The starting design was a 63-residue minibinder that sat with its first strand paired against a strand of its target, a STAS/SEC14 domain-containing protein from a Rhodospirillales bacterium.

Target sequence: MAWEQYIDQEYNCVVVVHKGQWDDVEPLFQLKDLVNRPDHREGMNILRDMRRAQFSSNLNYNWFSAQRSAFLTIDGKLGKCRIANVVGSEAQFGIINQIRLIMDDTWVARMPFMDMLEAKRWLGLPDDYGPDLVPNEITLPFSVK

Starting design: MSKKSSSSITVYLFLDDEDFKKLQKFIEEHSKKGEIELLGAYKIGNYYYVSISPKDRRLFGLR

The predicted pose of the binder on its target:
Amino acid sequence: MAWEQYIDQEYNCVVVVHKGQWDDVEPLFQLKDLVNRPDHREGMNILRDMRRAQFSSNLNYNWFSAQRSAFLTIDGKLGKCRIANVVGSEAQFGIINQIRLIMDDTWVARMPFMDMLEAKRWLGLPDDYGPDLVPNEITLPFSVK
Amino acid sequence: MSKKSSSSITVYLFLDDEDFKKLQKFIEEHSKKGEIELLGAYKIGNYYYVSISPKDRRLFGLR
């Protein structure tokens, strides 16, 4: 599993690109990392691109319902915002929509999309925002010292 | 003064080893041109956490 997280102060938006397995760790893992970053602010919208991710069979309604308390804690740190989840299949859409319904009573509005343009419009982003952020391969850096 | 620098984006990456190797090539290329700054990198198990700041947001296709 892998992800890229772009905290964009200009558009008050976080862009997340997922690759590989999106399993029962990932629904909370990336969000926990985000809310602890010094440049994250409550109210930032999230554009999550999941089109290159493979959903694990472990993700189901029962699993997400069991995690609701942990998601409520995260939603409190996210503040009032919108999360657009761009998916690559009808099966992914169905799973994300179930999660949306489970969490429909918080300040965080979640919505699945099949179309990246619709997602960007729902977040109030320009039509040409962000599609270049989803490269065919990981293009970003690093070495450890 | 309210003018921001051209670098209004911080990028945080969680990568496996294969993607980290590609990332090193990207850093080498764009650091040579002065287009990115490494803020931090460390390894946790078989994964890498990396943080960078681009000089220009357009390096990542943001507009």

Binder residues 8, 10, 12 and 14 made backbone hydrogen bonds with target Gln9, Ile7, Gln5 and Trp3, respectively. The binder's first helix rested against the target loop from Leu140 to Phe142, and its C-terminal tail reached across target Tyr6 toward Asp128. All structures and binding outcomes described here were computed, not measured.

## Variant 1: L15I and F20R

Binder Leu15, in the first strand, only grazed target Ala2, and binder Phe20, in the helix, had no steady contact with the target. The L15I/F20R variant showed greatly reduced predicted binding and could not be placed with confidence. The contacts did not explain the loss, though arginine may have disturbed the binder's own packing.

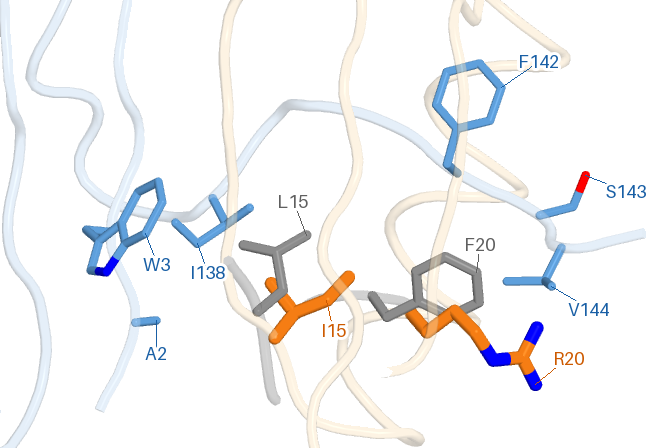
L15I and F20R laid onto the parent pose, with old side chains gray, new ones orange and target residues, including Ala2, Trp3 and Phe142, blue. Only one of the repeated predictions is pictured each time, with dashes for its possible hydrogen bonds; a bond that most other predictions lack is treated as absent in the text.

## Variant 2: F20L and Q24F

Neither Phe20 nor Gln24 of the binder helix touched the target consistently. In the L20/F24 variant, the binder's modelled hold was weaker, and its position was uncertain. A second loss involving Phe20 hinted at a role in supporting the fold, but neither variant changed it alone.

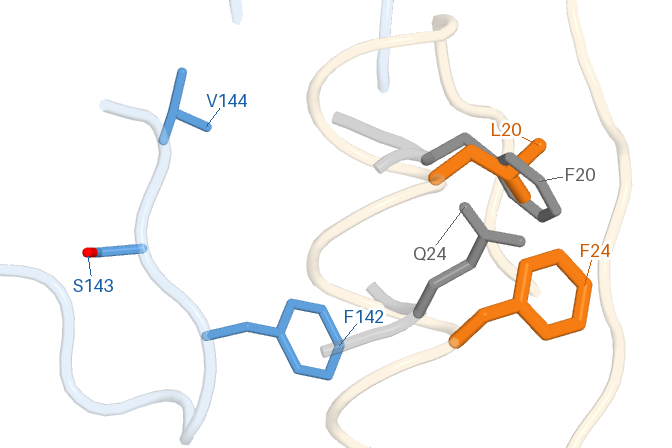
F20L and Q24F near target Phe142, Ser143 and Val144.

## Variant 3: V50E and F60R

Binder Val50, in the third strand, had no regular target partner, while Phe60 in the tail lay against target Tyr6 and Leu140. The prediction classed V50E/F60R as strongly affinity-reducing. No reliable pose emerged. Both edits put charge in place of a hydrophobic group, probably at a cost to the fold, the interface or both.

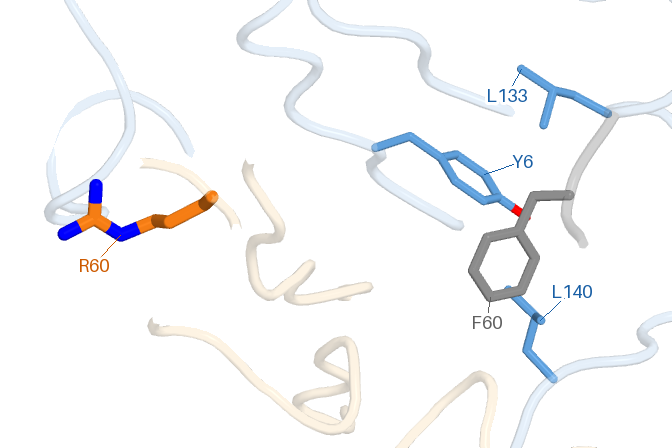
F60R laid onto the parent pose, with target Tyr6, Leu133 and Leu140.

## Variant 4: R57M and R63Q

Binder Arg57 formed salt bridges with target Asp8 and Glu10, and binder Arg63 formed one with target Asp128. After R57M and R63Q, the binder was expected to bind far more loosely. Its placement was unresolved. Neutral side chains cannot form salt bridges, so the tail had plausibly lost its attraction to this acidic surface.

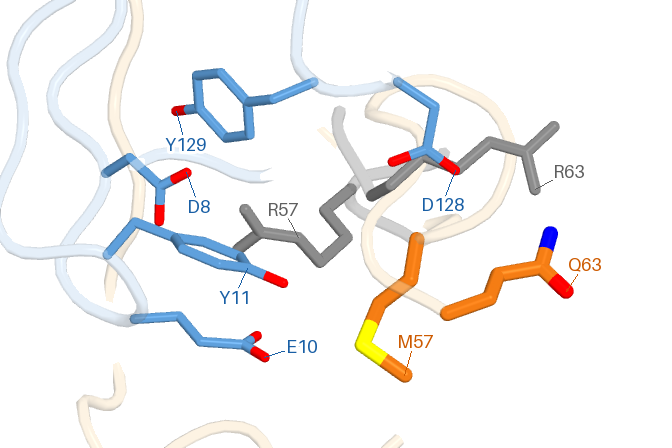
R57M and R63Q laid onto the parent pose, with target Asp8, Glu10 and Asp128.

## Variant 5: S8G and L13F

Binder Ser8 shared a backbone hydrogen bond with target Gln9, and binder Leu13 packed against target Glu4 and Leu140. In models of the complex, S8G/L13F bound more favorably than the starting design, and it became the parent sequence.

Gly8 kept the hydrogen bond, which needs no side chain, while Phe13 met target Glu4 and Pro141. Elsewhere, binder Gly61 gained a backbone hydrogen bond with target Gly130, and binder Tyr49 left target Trp3. The larger ring may have better filled the space between the target's strand and loop, although the glycine could also have contributed.

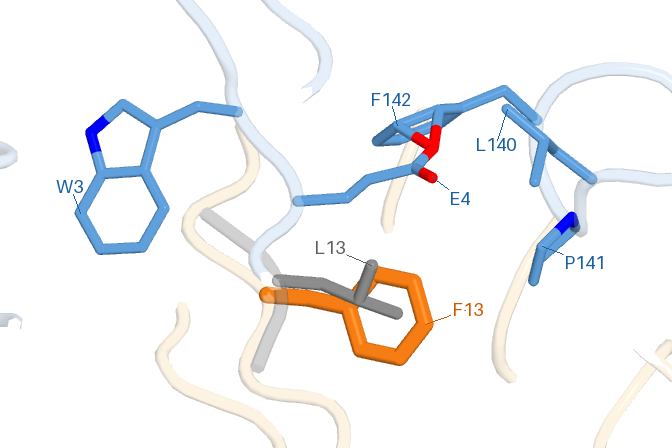
L13F among target Glu4, Leu140, Pro141 and Phe142.

## Variant 6: L15A and D19G

In the new parent sequence, Leu15 and Asp19 both touched target Phe142, and Asp19 also formed a salt bridge with target Lys19. The L15A/D19G variant showed sharply reduced binding in the prediction, with no dependable pose. Shortening both residues presumably uncovered the target's ring and removed the charge pair, and glycine may also have loosened the helix.

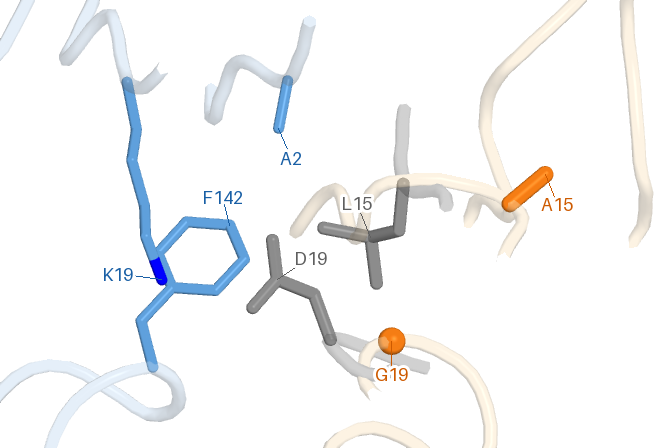
L15A and D19G laid onto the parent pose, with target Ala2, Lys19 and Phe142.

## Variant 7: V11L and G61L

Binder Val11 rested on target Tyr6, and binder Gly61 made its backbone hydrogen bond with target Gly130. With V11L and G61L, the binder's computed hold was much weaker.

Leu11 still touched target Tyr6, but Leu61 merely packed against target Gly130, and binder Leu62 lost target Tyr129. New contacts from binder Phe13 and His30 evidently did not compensate. The tail may have needed glycine's flexibility to bring the two backbones together.

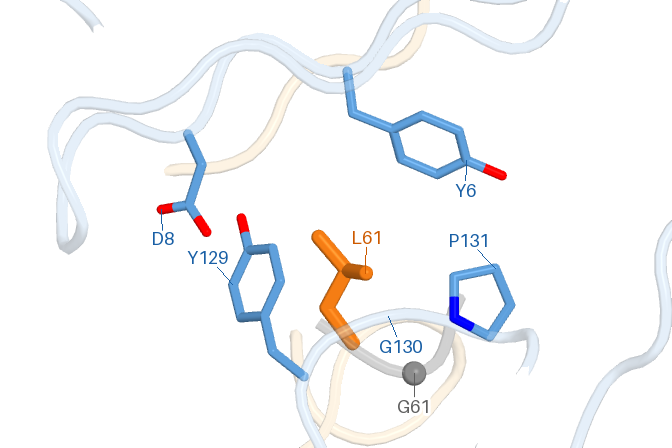
G61L beside target Tyr129, Gly130 and Pro131.

## Variant 8: L62D and R63K

Binder Leu62 lay among target Tyr6, Tyr129 and Gly130, while binder Arg63 touched target Pro126 and paired with Asp128. L62D/R63K was predicted to be affinity-reducing. The pose shifted, leaving Asp62 skimming the surface and Lys63 without a steady partner, although binder Tyr47 reached target Met1. Aspartate was probably ill suited to an aromatic patch bordered by negative charge.

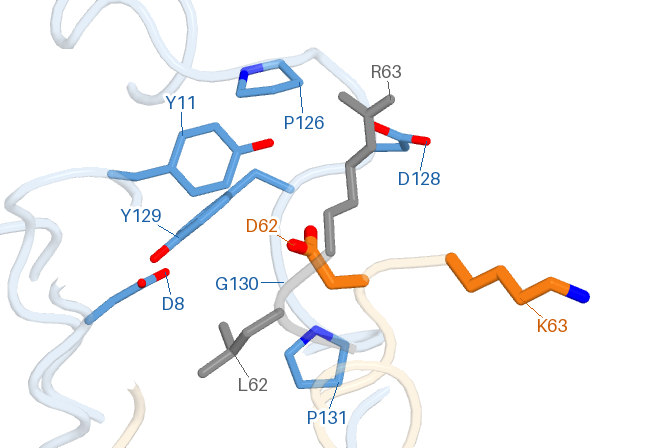
L62D and R63K with target Pro126, Asp128, Tyr129 and Gly130.

## Variant 9: F13R and R63L

Binder Phe13 contacted target Glu4 and Pro141, and binder Arg63 held its salt bridge with target Asp128. After F13R and R63L, much looser binding was predicted, and no clear arrangement was found. Losing both ring packing and a salt bridge likely outweighed any attraction between the new arginine and target Glu4.

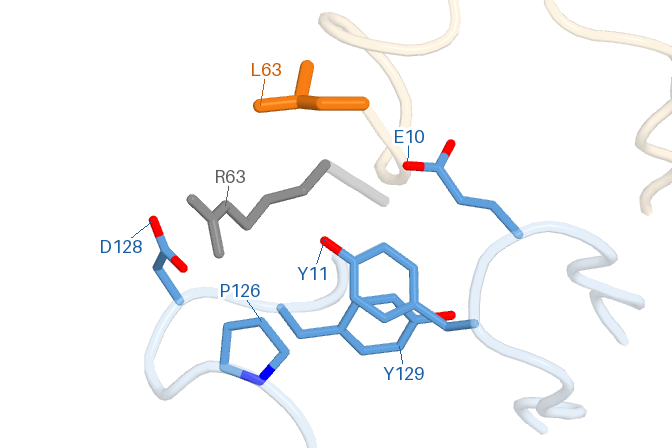
R63L laid onto the parent pose, with target Tyr11, Pro126 and Asp128.

## Variant 10: Y12D and R57T

Binder Tyr12 packed against target Gln5, Ile7 and Arg37 and hydrogen-bonded to Asp39, while binder Arg57 bridged target Asp8 and Glu10. In the modelled complex, Y12D/R57T bound far less favorably than the parent sequence. The pose was unreliable. The edits removed a broad ring and made the binder more negative, both plausible liabilities near these acidic residues.

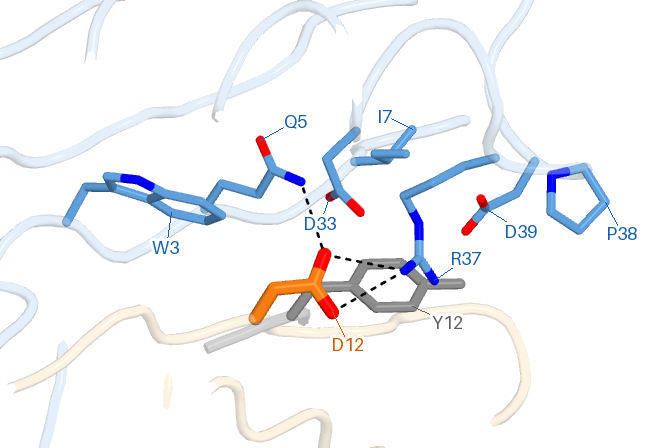
Y12D with target Gln5, Ile7, Arg37 and Asp39.

## Variant 11: S2R and I9M

Binder Ser2 had no lasting target contact, and Ile9, at the start of the first strand, touched target Asp8. The S2R/I9M variant showed reduced computed binding.

Arg2 found no partner, and Met9 stayed against target Asp8. Binder Phe13 gained target Phe142, but binder Leu23 lost target Pro141 and binder Gly61 lost its hydrogen bond. Isoleucine, whose branched side chain favors strands, may have positioned the binder better than flexible methionine.

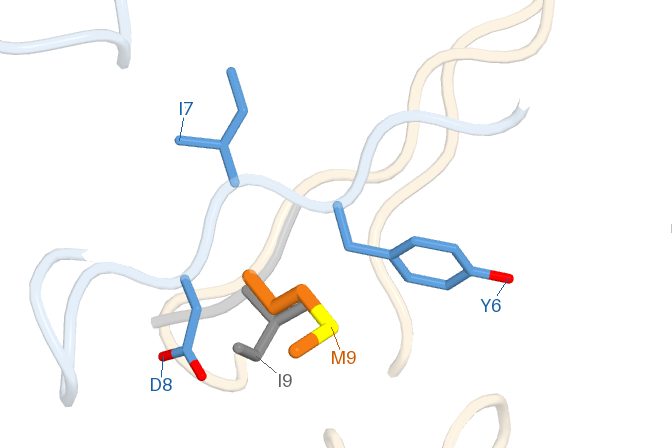
I9M beside target Tyr6, Ile7 and Asp8.

## Variant 12: R57F and F60Y

Besides forming salt bridges, binder Arg57 leaned on target Glu10 and Tyr11, and binder Phe60 touched target Tyr6. In the R57F/F60Y variant, the predicted hold was far weaker, with no trustworthy pose. A ring at position 57 presumably could not replace the charge pairing, and the added hydroxyl at position 60 may have been costly to bury.

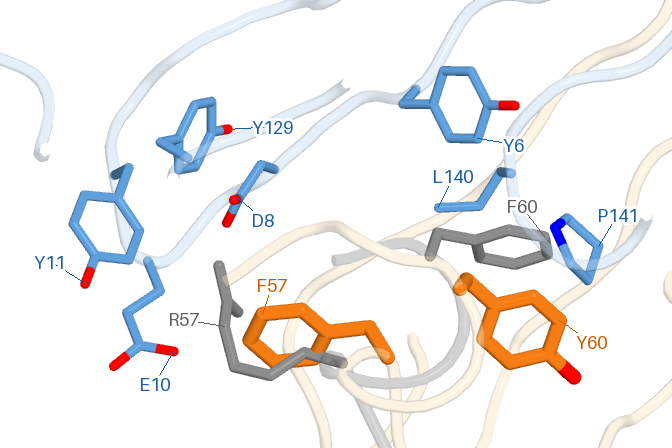
R57F and F60Y with target Tyr6, Asp8, Glu10 and Leu140.

## Variant 13: L62R and R63K

Binder Leu62 occupied the patch at target Tyr6 and Tyr129, next to the salt bridge from binder Arg63 to target Asp128. The calculation classed L62R/R63K as affinity-reducing.

In a shifted pose, Arg62 took over that salt bridge, touched target Pro126 and hydrogen-bonded to target Tyr11, while Lys63 hardly reached the surface. Moving the charge pair apparently did not repay the loss of nonpolar packing, though lysine could have contributed here as in variant 8.

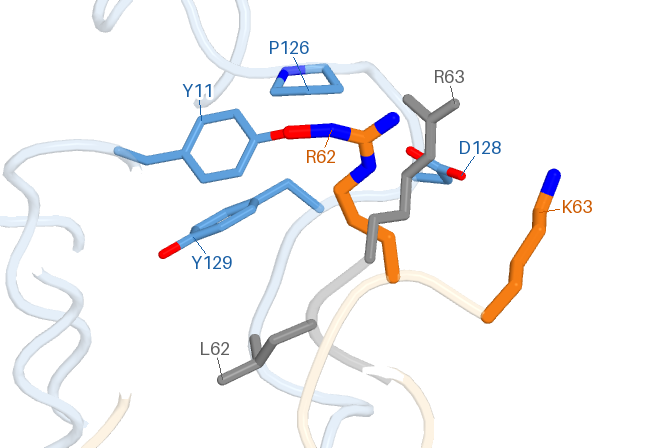
L62R and R63K with target Tyr11, Pro126 and Asp128, the parent binder laid onto the new pose.

## Variant 14: F14Y and L62F

Binder Phe14 lay against target Met1, Trp3 and Phe29, and binder Leu62 against target Tyr6, Tyr129 and Gly130. After F14Y and L62F, the binder was expected to bind tighter, and this variant became the parent sequence.

Tyr14 kept the same partners, including the backbone hydrogen bond with target Trp3. Phe62 retained the leucine's contacts and added target Val15 and Pro131. Fuller coverage of this nonpolar patch was a plausible cause, although the two edits were not tested separately.

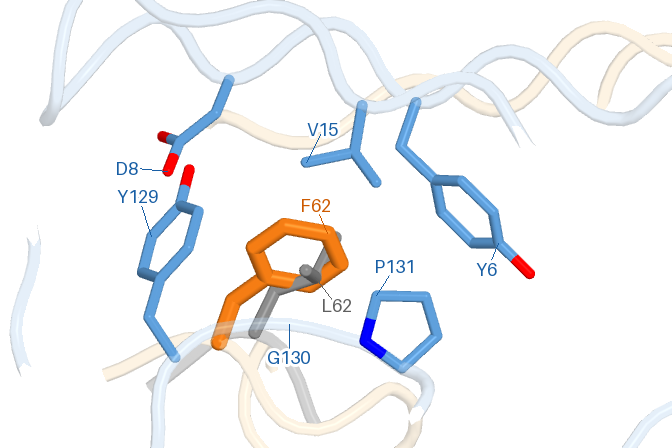
L62F among target Tyr6, Val15, Tyr129, Gly130 and Pro131.

## Variant 15: I9L and I36L

Binder Ile9 touched target Asp8, whereas Ile36, in the binder's second strand, had no stable target contact. In models of the complex, I9L/I36L bound less favorably than the parent sequence.

The pose moved, bringing Leu9 onto target Glu4 and Tyr6, while Leu36 remained unengaged. Despite new packing by binder Lys22 and Tyr49, Gly61 lost its hydrogen bond and Arg63 left target Tyr11 and Pro126. As in variant 11, this suggested that Ile9 helped align the strand and tail.

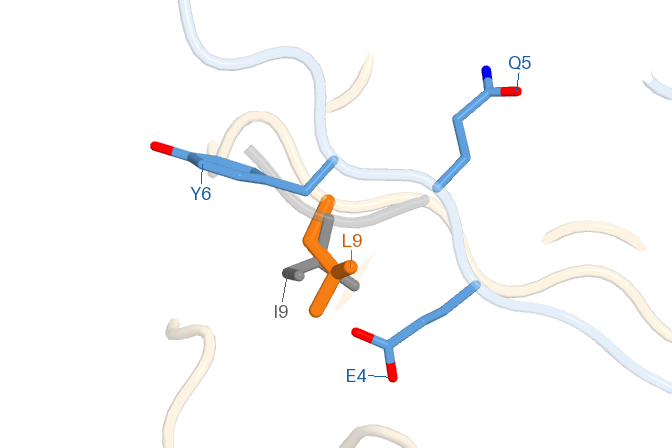
I9L with target Glu4, Gln5 and Tyr6, the parent binder laid onto the new pose.

## Variant 16: L15I and Y49D

Binder Leu15 rested on target Phe142, and binder Tyr49 only brushed target Phe29, Asp33 and Arg37. The L15I/Y49D variant showed essentially unchanged predicted binding and was not carried forward.

Asp49 formed a salt bridge with target Arg37 but also approached target Asp33, so attraction and repulsion may have cancelled. Ile15 lightly touched target Ala2 and Trp3, and binder Tyr14 lost target Met1. The tolerance of L15I here pointed toward F20R as the problem in variant 1, though the backgrounds differed.

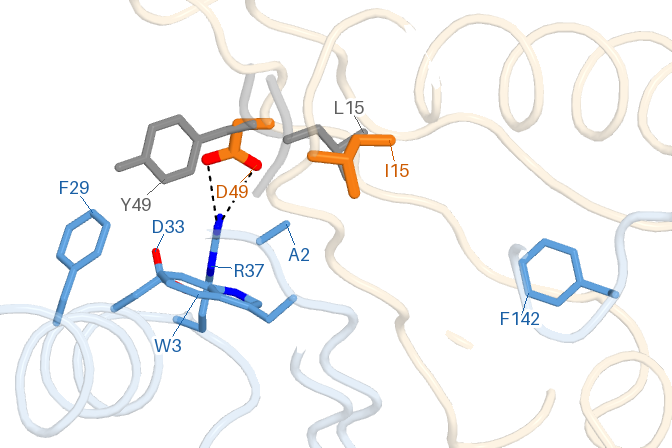
L15I and Y49D with target Ala2, Trp3, Asp33, Arg37 and Phe142.

## Variant 17: Y12D and L59W

Binder Tyr12 spanned target Ile7, Arg37 and Asp39, while binder Leu59 had no consistent partner. In the Y12D/L59W variant, the modelled hold was much weaker.

Asp12 kept the backbone pairing, added a hydrogen bond to target Gln5 and formed a salt bridge with target Arg37. Trp59 reached target Asn136 and Ile138. Since both variants containing Y12D fared poorly, the tyrosine's packing and its hydrogen bond to target Asp39 probably mattered more than these gains.

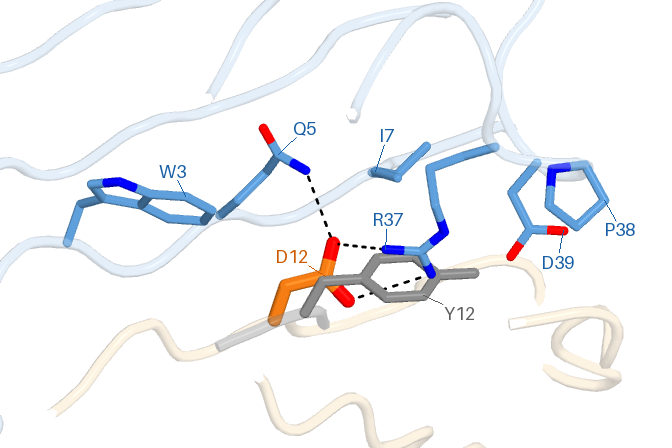
Y12D beside target Gln5, Ile7, Arg37 and Asp39.

## Variant 18: R57V and G61S

Binder Arg57 paired with target Asp8 and Glu10, and binder Gly61 with the backbone of target Gly130. R57V/G61S was computed to be strongly affinity-reducing, and its pose remained undetermined. Loss of the positive charge was again a likely cause, and serine may also have restricted the tail's backbone.

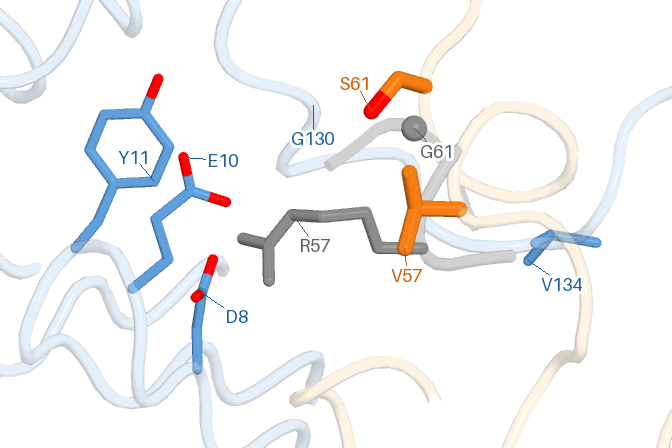
R57V and G61S with target Asp8, Glu10, Tyr11 and Gly130.

## What the target favored

The best design was variant 14, which carried S8G, L13F, F14Y and L62F and was predicted to bind far better than the starting design.

Final design: MSKKSSSGITVYFYLDDEDFKKLQKFIEEHSKKGEIELLGAYKIGNYYYVSISPKDRRLFGFR

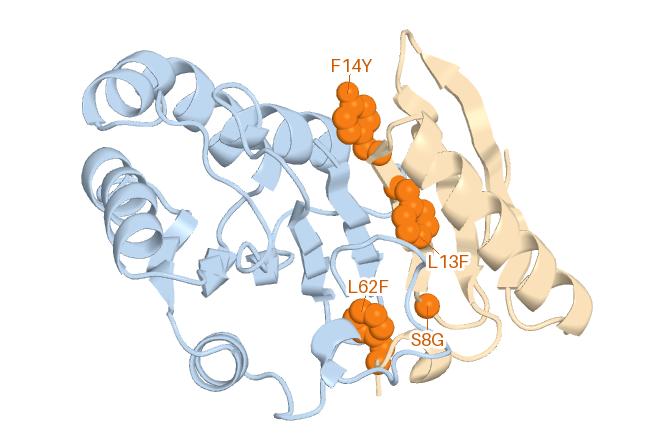
The whole final complex, with the target pale blue, the binder pale orange and side chains that differ from the start as orange spheres.

The predictions favored a binder strand paired with the target from Trp3 to Gln9. That strand carried branched Ile9 and Val11, followed by three aromatics: Tyr12 against target Ile7, Arg37 and Asp39; Phe13 between target Glu4 and the loop around Leu140; and Tyr14 against target Trp3 and Phe29. Binder Leu15, Asp19 and Phe26 also covered that loop.

In the binder's tail, the models preferred arginines at 57 and 63 facing the target's acidic residues, phenylalanines at 60 and 62 around target Tyr6, and glycine at 61 for a close backbone approach. Because edits came in pairs, these individual preferences remained inferences.

The changes to avoid, by these predictions, were removing the charge of Arg57, putting charges in place of well-packed nonpolar or aromatic residues, enlarging Gly61 and disturbing likely supports of the fold such as Phe20. Both predicted gains included a leucine replaced by phenylalanine at an existing contact, with the strand pairing and the tail's salt bridges left intact.